Q: The target is an aspartate/glutamate racemase family protein from Actinomycetes.

Target sequence: MGEAAAYLAQKAQGLERAGADFIACGSNTMHRVSPAIEAAVSVPFLHIVDVVAQAARRAGVGALGLLGTLPVMEAGFYQDRLASHGLSIVAPAEDDRAFVDRVIFDELTFNVFTDDSRREYVRVMHDLRDRGAEAIVLGCTEITQLVGPNDFPSLPLLDSTALHVEAIVNVSLTEK

Starting minibinder: REELVRFVEEVIRLARERDPSGLAPVILGRRSDGRYVIAANPDKPPEPVAAADASEEDLRRVLQ

Structure prediction before any mutation:
Amino acid sequence: MGEAAAYLAQKAQGLERAGADFIACGSNTMHRVSPAIEAAVSVPFLHIVDVVAQAARRAGVGALGLLGTLPVMEAGFYQDRLASHGLSIVAPAEDDRAFVDRVIFDELTFNVFTDDSRREYVRVMHDLRDRGAEAIVLGCTEITQLVGPNDFPSLPLLDSTALHVEAIVNVSLTEK
Amino acid sequence: REELVRFVEEVIRLARERDPSGLAPVILGRRSDGRYVIAANPDKPPEPVAAADASEEDLRRVLQ
């Protein structure tokens, strides 16, 4: 983890030297080293969890089900950042977290989208709702290609990547 | 607006395609002249890209 933090911090400094007015990272999972990135530059870092939190507040929800890689669901950086916005997470049960992560790396990153995996994701999403989630965060880029609102209409789905892209564009269009 | 959204989405998509493990994610920023600067490869300096002029082939080259 220290090597990844140093690497991304160094790359962020390179973007700042090249004239960047803000920095964004295109990975939910690698936001776990965002403190190193933020410490390395003077320009704003557009943190994906802050963007998700703002969307949750606009939707009036306080407890968020969270699907993503194991670090996203378990490592605490997502939970801690959301807590600073007054929000909490509902993570899947341990075996379900392992399953969700395995599908990402074994199937979704290779563009494999099966009915069996979709059905199991929907089951996990129902479990999250039953355990108190008021919306579900899709915390990995590829998950939106497997499940969408038509597959699980019971709660709002917060597409973290789409929300982040919109925030990046909004900052890009904001005059200084 | 829609043009910039598609551009940023494409940058992220192509970066994931070239690094499915997620170990070297893309980072990006925007310069005051409106061009984006993108860093996806640890050994390659950031390259400015104008969203209006960037084809998929241009982005694949930048993300290399």
């Amino acid at each position: 983890m220290g090597e990844a933090a140093a690497y991304l911090a160094q790359k962020a400094q390179g973007l700042e030297r090249a004239g960047a007015d803000f920095i964004a990272c295109g990975s939910n999972t690698m936001h776990r080293v965002s403190p190193a990135i933020e410490a390395a530059v003077s320009v704003p870092f557009l943190h994906i969890v802050d963007v998700v939190a703002q969307a949750a507040r606009r939707a009036g929800v306080g407890a968020l089900g969270l699907l993503g890689t194991l670090p996203v669901m378990e490592a605490g950086f997502y939970q801690d950042r959301l807590a600073s916005h007054g929000l909490s997470i509902v993570a899947p049960a341990e075996d379900d977290r392992a399953f969700v992560d395995r599908v990402i790396f074994d199937e979704l990153t290779f563009n494999v989208f099966t009915d069996d995996s979709r059905r199991e994701y929907v089951r996990v999403m129902h479990d999250l709702r039953d355990r108190g989630a008021e919306a579900i965060v899709l915390g990995c880029t590829e998950i939106t290609q497997l499940v969408g609102p038509n597959d699980f209409p019971s709660l709002p789905l917060l597409d973290s990547t789409a929300l982040h892209v919109e925030a990046i564009v909004n900052v890009s269009l904001t005059e200084k | 607006r829609e043009e910039l959204v598609r551009f940023v989405e494409e940058v992220i998509r192509l970066a994931r395609e070239r690094d499915p493990s997620g170990l070297a994610p893309v980072i990006l920023g925007r310069r005051s002249d409106g061009r984006y600067v993108i860093a996806a490869n640890p050994d390659k300096p950031p390259e400015p890209v104008a969203a209006a002029d960037a084809s998929e082939e241009d982005l694949r080259r930048v993300l290399q």

All structures and outcomes here are computed predictions, untested by experiment.

The first variant carries S21R and A24R. Binder Ser21 grazes target Phe105, and binder Ala24 rests against target Tyr7. How does it fare?

A: It is superior by the score and becomes the template, the design that further mutations build on. Binder Arg21 still only grazes Phe105, and Arg24 has no stable contact. Binder Ile27 trades target Lys11 and Cys25 for Ile23. These contacts don't explain the gain, and neither mutation can be credited alone.

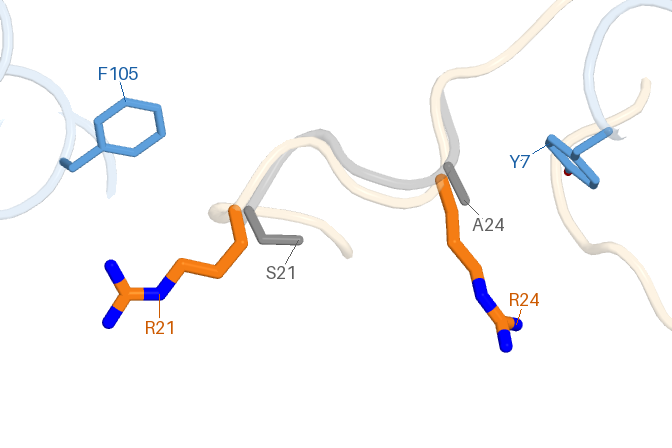
S21R and A24R near target Tyr7 and Phe105, with old side chains gray, new ones orange and target residues blue. These views use one predicted model apiece and draw its polar contacts as dashes; a bond that most other predictions lack is treated as absent in the text.

Q: What about I27T, L28K, N41D and P42E? Binder Ile27 lies against target Ala12, Leu15 and Ile23, and binder Leu28 pairs backbones with target Ala24. Binder Asn41 and Pro42 both contact target Tyr7 and Lys11.

A: This variant is far inferior by the score. It has no reliable placement on the target, so new contacts can't be read. Polar threonine in a hydrophobic patch is one plausible cause among the four.

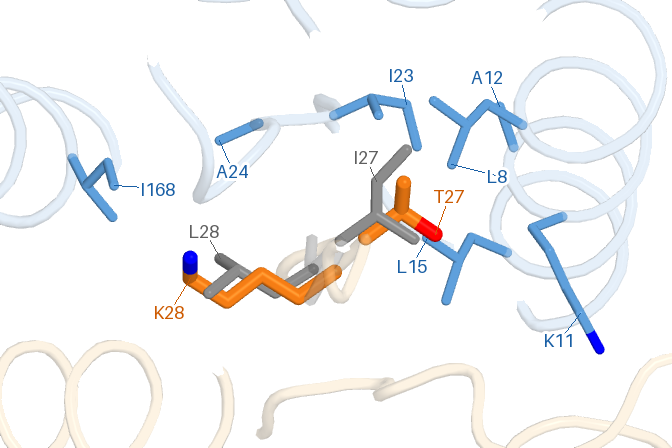
I27T and L28K, with target residues including Ala12, Leu15, Ile23 and Ala24.

Q: And P20Q, L28T, G29Y and A40M? Apart from Leu28's backbone pairing, the old contacts are light: binder Pro20 with target Phe105 and Thr109, Gly29 with target Leu15, Ala20 and Phe22, and Ala40 with target Tyr7.

A: By the score it is far inferior, and its position is again uncertain. Tyrosine may not fit where glycine lay close to the target, though no mutation is isolated.

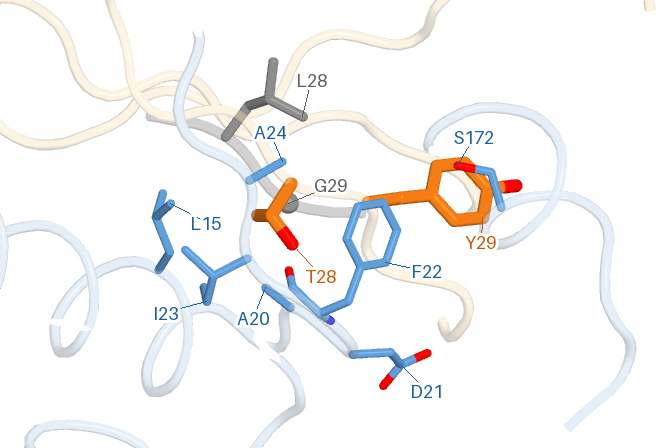
L28T and G29Y laid onto the template's pose, near target Leu15, Ala20, Phe22 and Ala24.

Q: Binder Gly22, in a loop, just brushes target Met30. What does G22D do?

A: It is level by the score and isn't kept. The aspartate hydrogen-bonds to target Ser27, but the cost of stripping water from its charge may cancel the benefit.

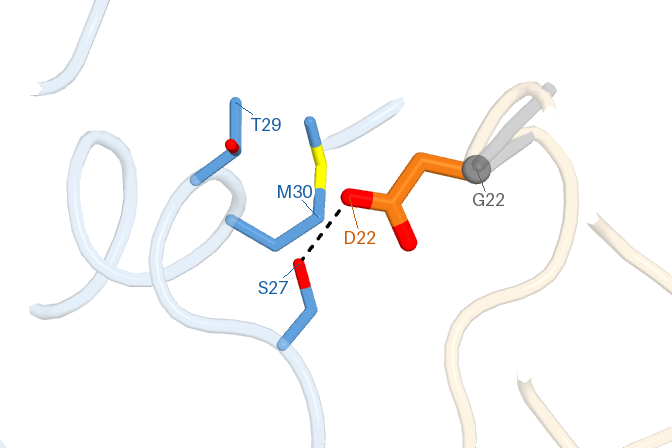
G22D beside target Ser27, Thr29 and Met30.

Q: What of I27L, in the binder's first strand, where isoleucine meets target Ala12, Leu15 and Ile23?

A: The score is about unchanged, so the template stays. Leucine contacts target Leu8, Lys11, Ala12, Leu15 and Cys25. This largely hydrophobic patch seems to accept either isomer.

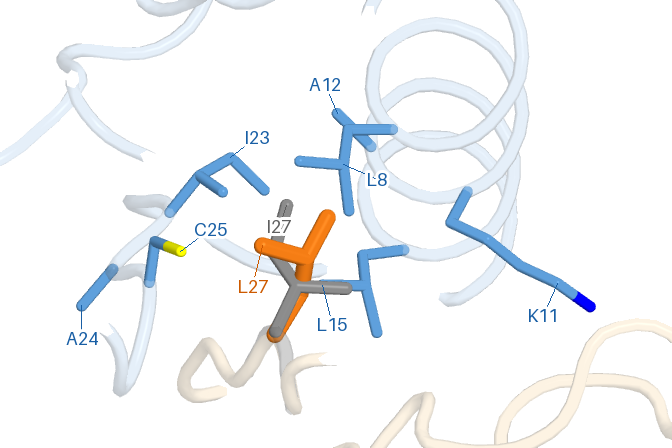
I27L among target Leu8, Lys11, Ala12, Leu15, Ile23 and Cys25.

Q: How do V5L, N41R, P42F and K44R do together? Binder Val5, in the helix, touches target Val165 and Val169. The three loop residues hydrogen-bond through backbone to target Lys11, and Asn41 and Pro42 also meet target Tyr7.

A: The variant is inferior by the score. Binder Leu5 adds target Glu166, Phe42 stays against Tyr7, and Arg41 loses the bond to Tyr7. A loop that works mostly through backbone may gain little from larger side chains, but the cause is unresolved.

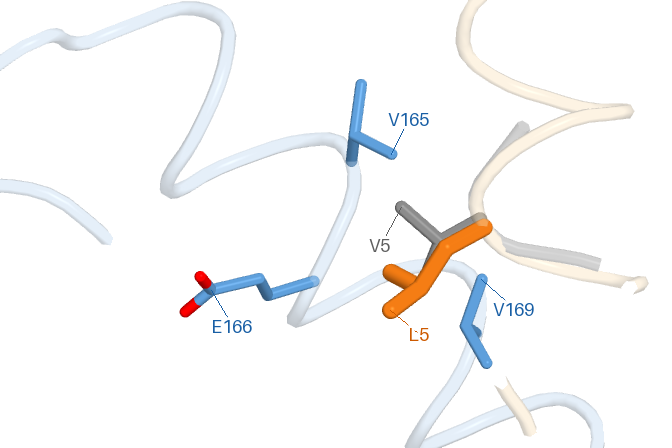
V5L against target Val165, Glu166 and Val169.

Q: Next are V5I, I27L, A40G and P42S. Binder Val5, Ile27 and Pro42 have the contacts just described, and Ala40 skims target Tyr7. What happens?

A: This one is superior by the score, and all four mutations enter the template. Binder Ile5 keeps valine's partners, and Leu27 contacts target Leu8, Lys11, Ala12 and Cys25. Backbone bonds to Lys11 now come from binder Gly40 and Ser42, while those from Asn41 and Lys44 disappear. A more flexible loop may settle better there. I27L alone made no difference, and the others aren't tested singly.

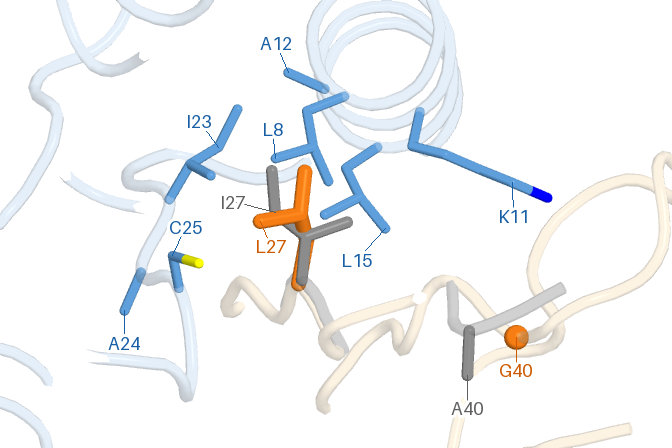
I27L and A40G, with target residues including Leu8, Lys11, Ala12 and Cys25.

Q: What about I5T and V8M in the helix? Binder Ile5 sits against target Val165 and Val169, and binder Val8 against target Val165 and Ile168.

A: The pair is far inferior by the score. Thr5 scarcely reaches its partners, whereas Met8 keeps both. Lost hydrophobic packing at position 5 is the likelier cause, although methionine's length could contribute.

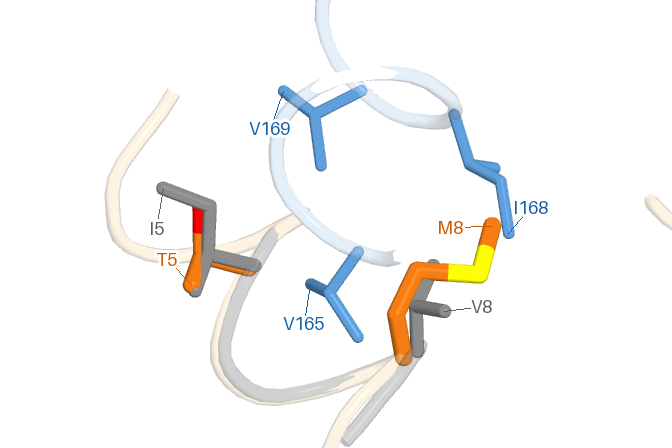
I5T and V8M facing target Val165, Ile168 and Val169.

Q: And V8T with R24F? Binder Val8 has those same partners, and binder Arg24 now leans on target Tyr7.

A: That is inferior by the score. Both new residues retain the old partners, so the contacts say little. Threonine's hydroxyl may be poorly suited to the nonpolar surface, but phenylalanine's part can't be separated.

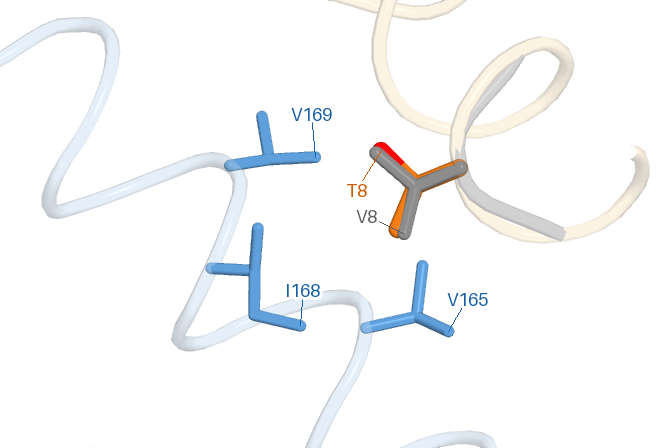
V8T near target Val165, Ile168 and Val169.

Q: Binder Arg31 hydrogen-bonds to the backbone of target Ala18 and lies against Gly19. How does R31L compare?

A: It roughly ties by the score and isn't adopted. Leucine keeps the Gly19 contact without the hydrogen bond, suggesting that bond is worth little.

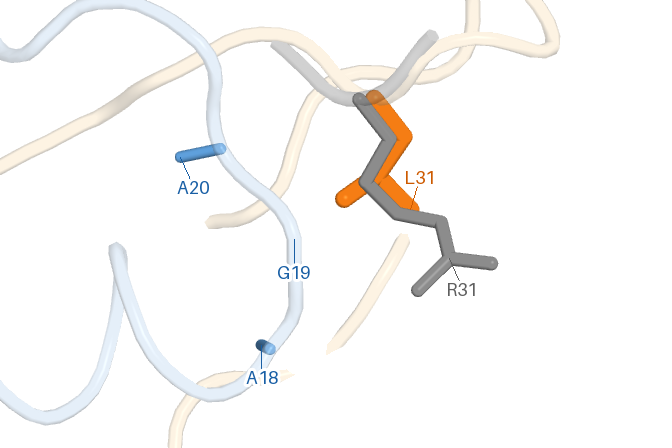
R31L beside target Ala18, Gly19 and Ala20.

Q: What of V26Y with L27I? Binder Val26 pairs backbones with target Gly26, and binder Leu27 nestles among target Leu8, Lys11, Ala12 and Cys25.

A: The result is far inferior by the score. Tyr26 keeps the pairing and also presses against Gly26, while Ile27 contacts target Leu8, Leu15 and Cys25. Since isoleucine and leucine were interchangeable in an earlier template, suspicion falls on the bulky tyrosine.

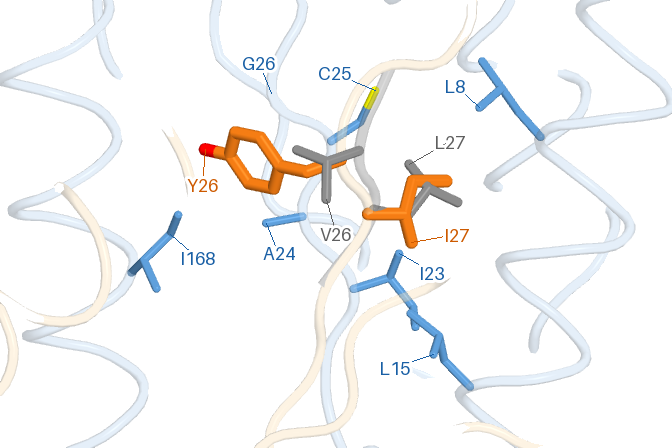
V26Y and L27I, with target residues including Leu8, Leu15, Cys25 and Gly26.

Q: R31D replaces the binder arginine that contacts target Ala18 and Gly19. How does it do?

A: It is superior by the score and joins the template. Asp31 only lightly touches target Ala18, Gly19, Ala20 and Lys176, while binder Arg30 gains a hydrogen bond to the backbone of target Val171. Leucine removed the positive charge without benefit, so a negative charge near Lys176 may be what helps.

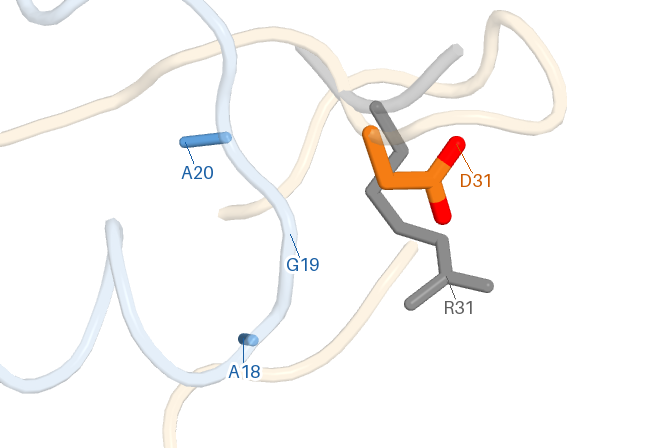
R31D next to target Ala18, Gly19 and Ala20.

Q: What does R24G do, given that binder Arg24 rests on target Tyr7?

A: By the score it is inferior. Glycine hardly reaches Tyr7. Arginine first arrived in a superior variant without that contact, so a loosened loop may explain this better than lost packing alone.

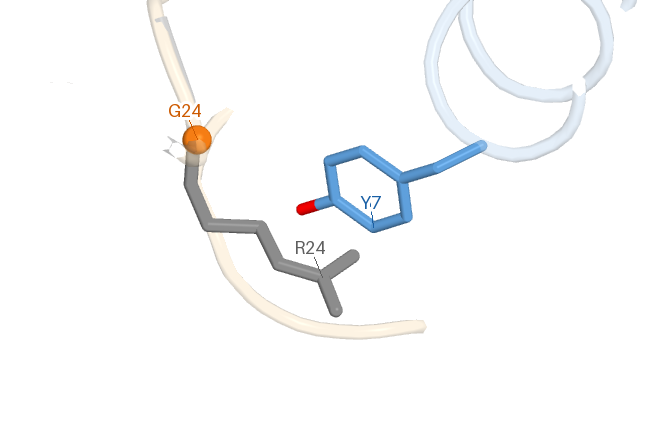
R24G beside target Tyr7.

Q: How about L23P with D31R? Binder Leu23 has no lasting target contact, and Asp31 has only its light ones.

A: The combination is inferior by the score. Arg31 regains target Ala18 and Gly19, Pro23 grazes target Tyr7, and binder Pro25 shifts from target Leu8 and Cys25 to Tyr7 and Lys11. Undoing R31D probably costs something, and the new proline may also distort the loop.

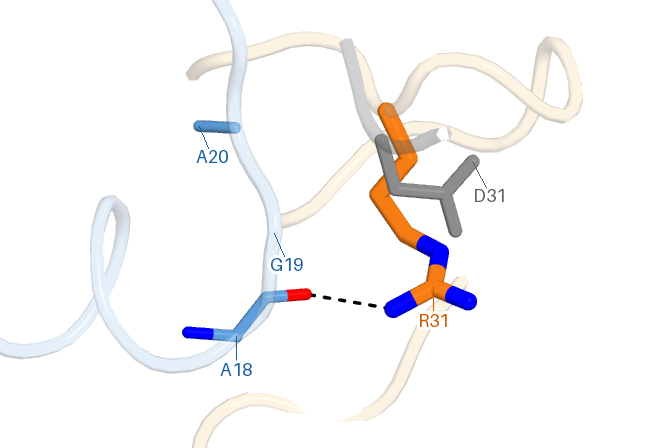
D31R near target Ala18, Gly19 and Ala20.

Q: And P20E with G34S? Binder Pro20 brushes target Phe105 and Thr109, and binder Gly34 brushes target Lys176.

A: This variant comes out inferior by the score. Glu20 adds a faint contact with target Phe110, and Ser34 has no steady partner. Such small changes don't explain the drop; proline and glycine may be supporting the binder's own shape.

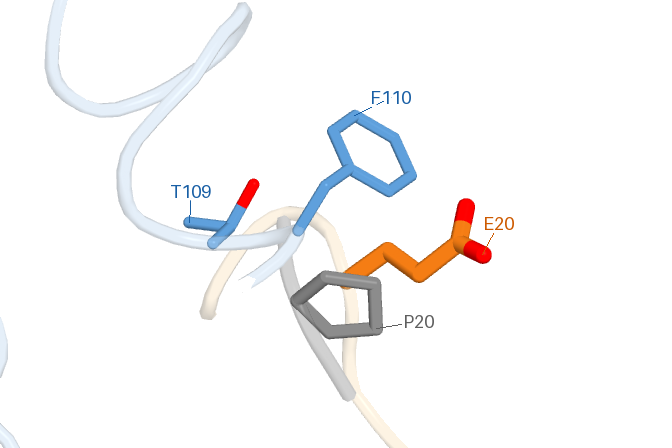
P20E near target Thr109 and Phe110.

Q: Binder Pro25 is tucked against target Leu8, Cys25, Ser27 and Met30. What follows from P25K?

A: It is far inferior by the score. Lysine contacts only target Tyr7 and Leu8, and binder Arg24 loses Tyr7. The compact proline ring probably fills this mostly nonpolar site and steadies the loop as a long, charged chain cannot.

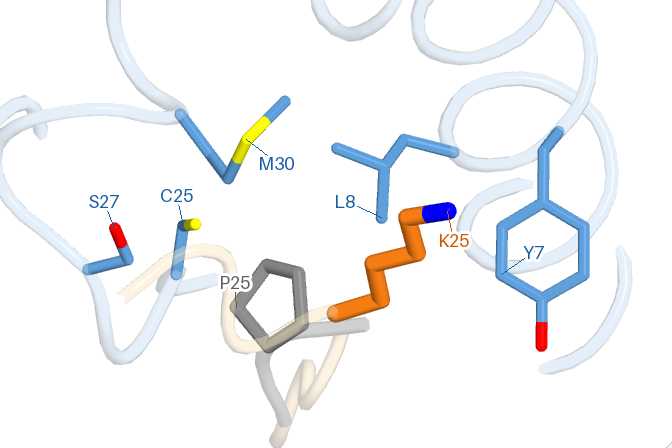
P25K among target Tyr7, Leu8, Cys25, Ser27 and Met30.

Q: What about A39L in the binder's second strand, where alanine meets target Lys11 and Leu15?

A: Leucine is inferior by the score. It keeps both partners, but binder Leu27 loses target Leu8, and binder Val37 loses target Ala20. The extra bulk may nudge the strands away.

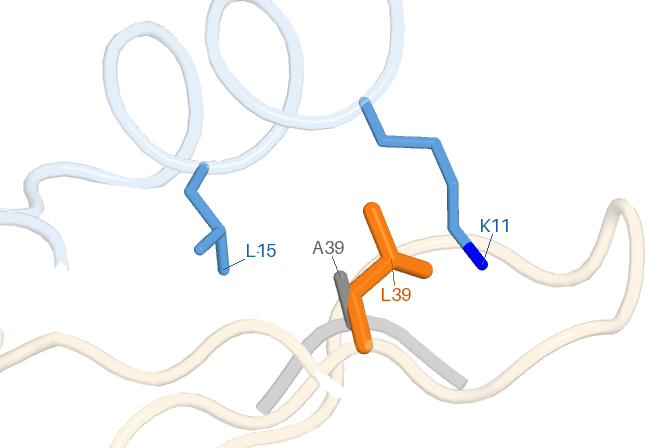
A39L against target Lys11 and Leu15.

Q: How do D33K and P46A fare? Binder Asp33 grazes target Lys176, and binder Pro46 covers target Gly14 and Leu15.

A: Together they are inferior by the score. Lys33 makes no stable contact, and Ala46 keeps only Leu15. Reduced packing, charge repulsion from Lys176, or both could be responsible.

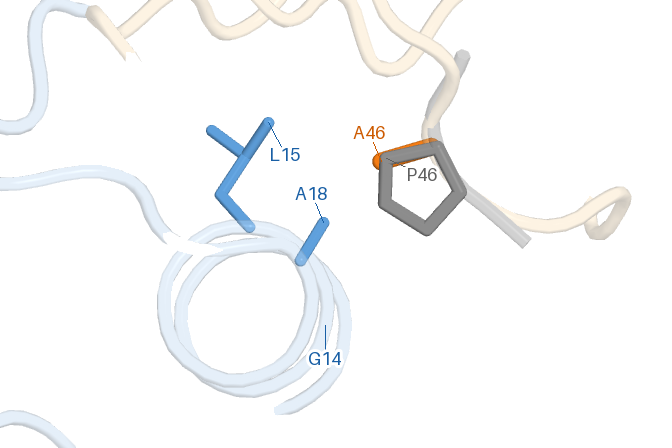
P46A near target Gly14, Leu15 and Ala18.

Q: And R30N? Binder Arg30 forms a backbone pairing and a salt bridge with target Asp21. It also lies against target Phe22, Ser172 and Lys176, and hydrogen-bonds to the backbones of Val171, Ser172 and Thr174.

A: By the score it is far inferior. Asparagine keeps the backbone pairing and the packing with Phe22 and Ser172, but loses the salt bridge and the other hydrogen bonds. It seems to lack the reach and charge to link Asp21 with the target's C-terminal end.

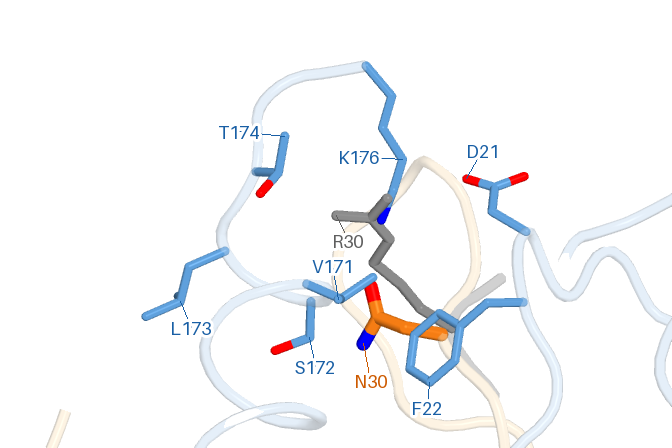
R30N with target Asp21, Phe22, Val171, Ser172, Thr174 and Lys176.

Q: Which design is best overall?

A: The template carrying V5I, S21R, A24R, I27L, R31D, A40G and P42S. It is far superior to the start by the score, and its interface is predicted with confidence.

Final sequence: REELIRFVEEVIRLARERDPRGLRPVLLGRDSDGRYVIAGNSDKPPEPVAAADASEEDLRRVLQ

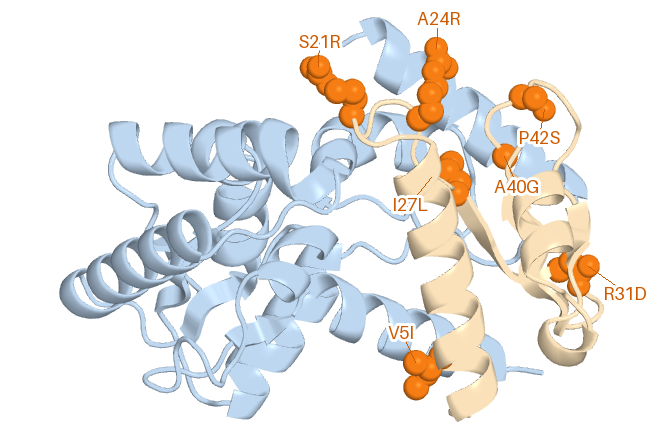
The final complex, with the target pale blue, the binder pale orange and side chains that differ from the start as orange spheres.

Q: What does this target want from a binder?

A: The predictions favor a binder whose residues 26, 28 and 30 pair backbones with target Gly26, Ala24 and Asp21. The clearest side-chain preferences along that stretch are proline at 25, against target Leu8, Cys25 and Met30, and arginine at 30, bridging target Asp21 and the C-terminal backbone. Binder position 27 takes leucine or isoleucine, 31 does best with aspartate, 24 prefers arginine to glycine, and 39 prefers alanine to leucine.

Less certainly, since the mutations came in groups, they favor branched hydrophobic residues at binder positions 5 and 8 against target Val165, Ile168 and Val169, and small residues at binder 40 and 42 beside target Lys11. With the same caution, they argue against polar side chains at binder 5, 8 and 27, and bulky aromatics at 26 and 29. An added hydrogen bond or a larger side chain does not by itself improve predicted binding.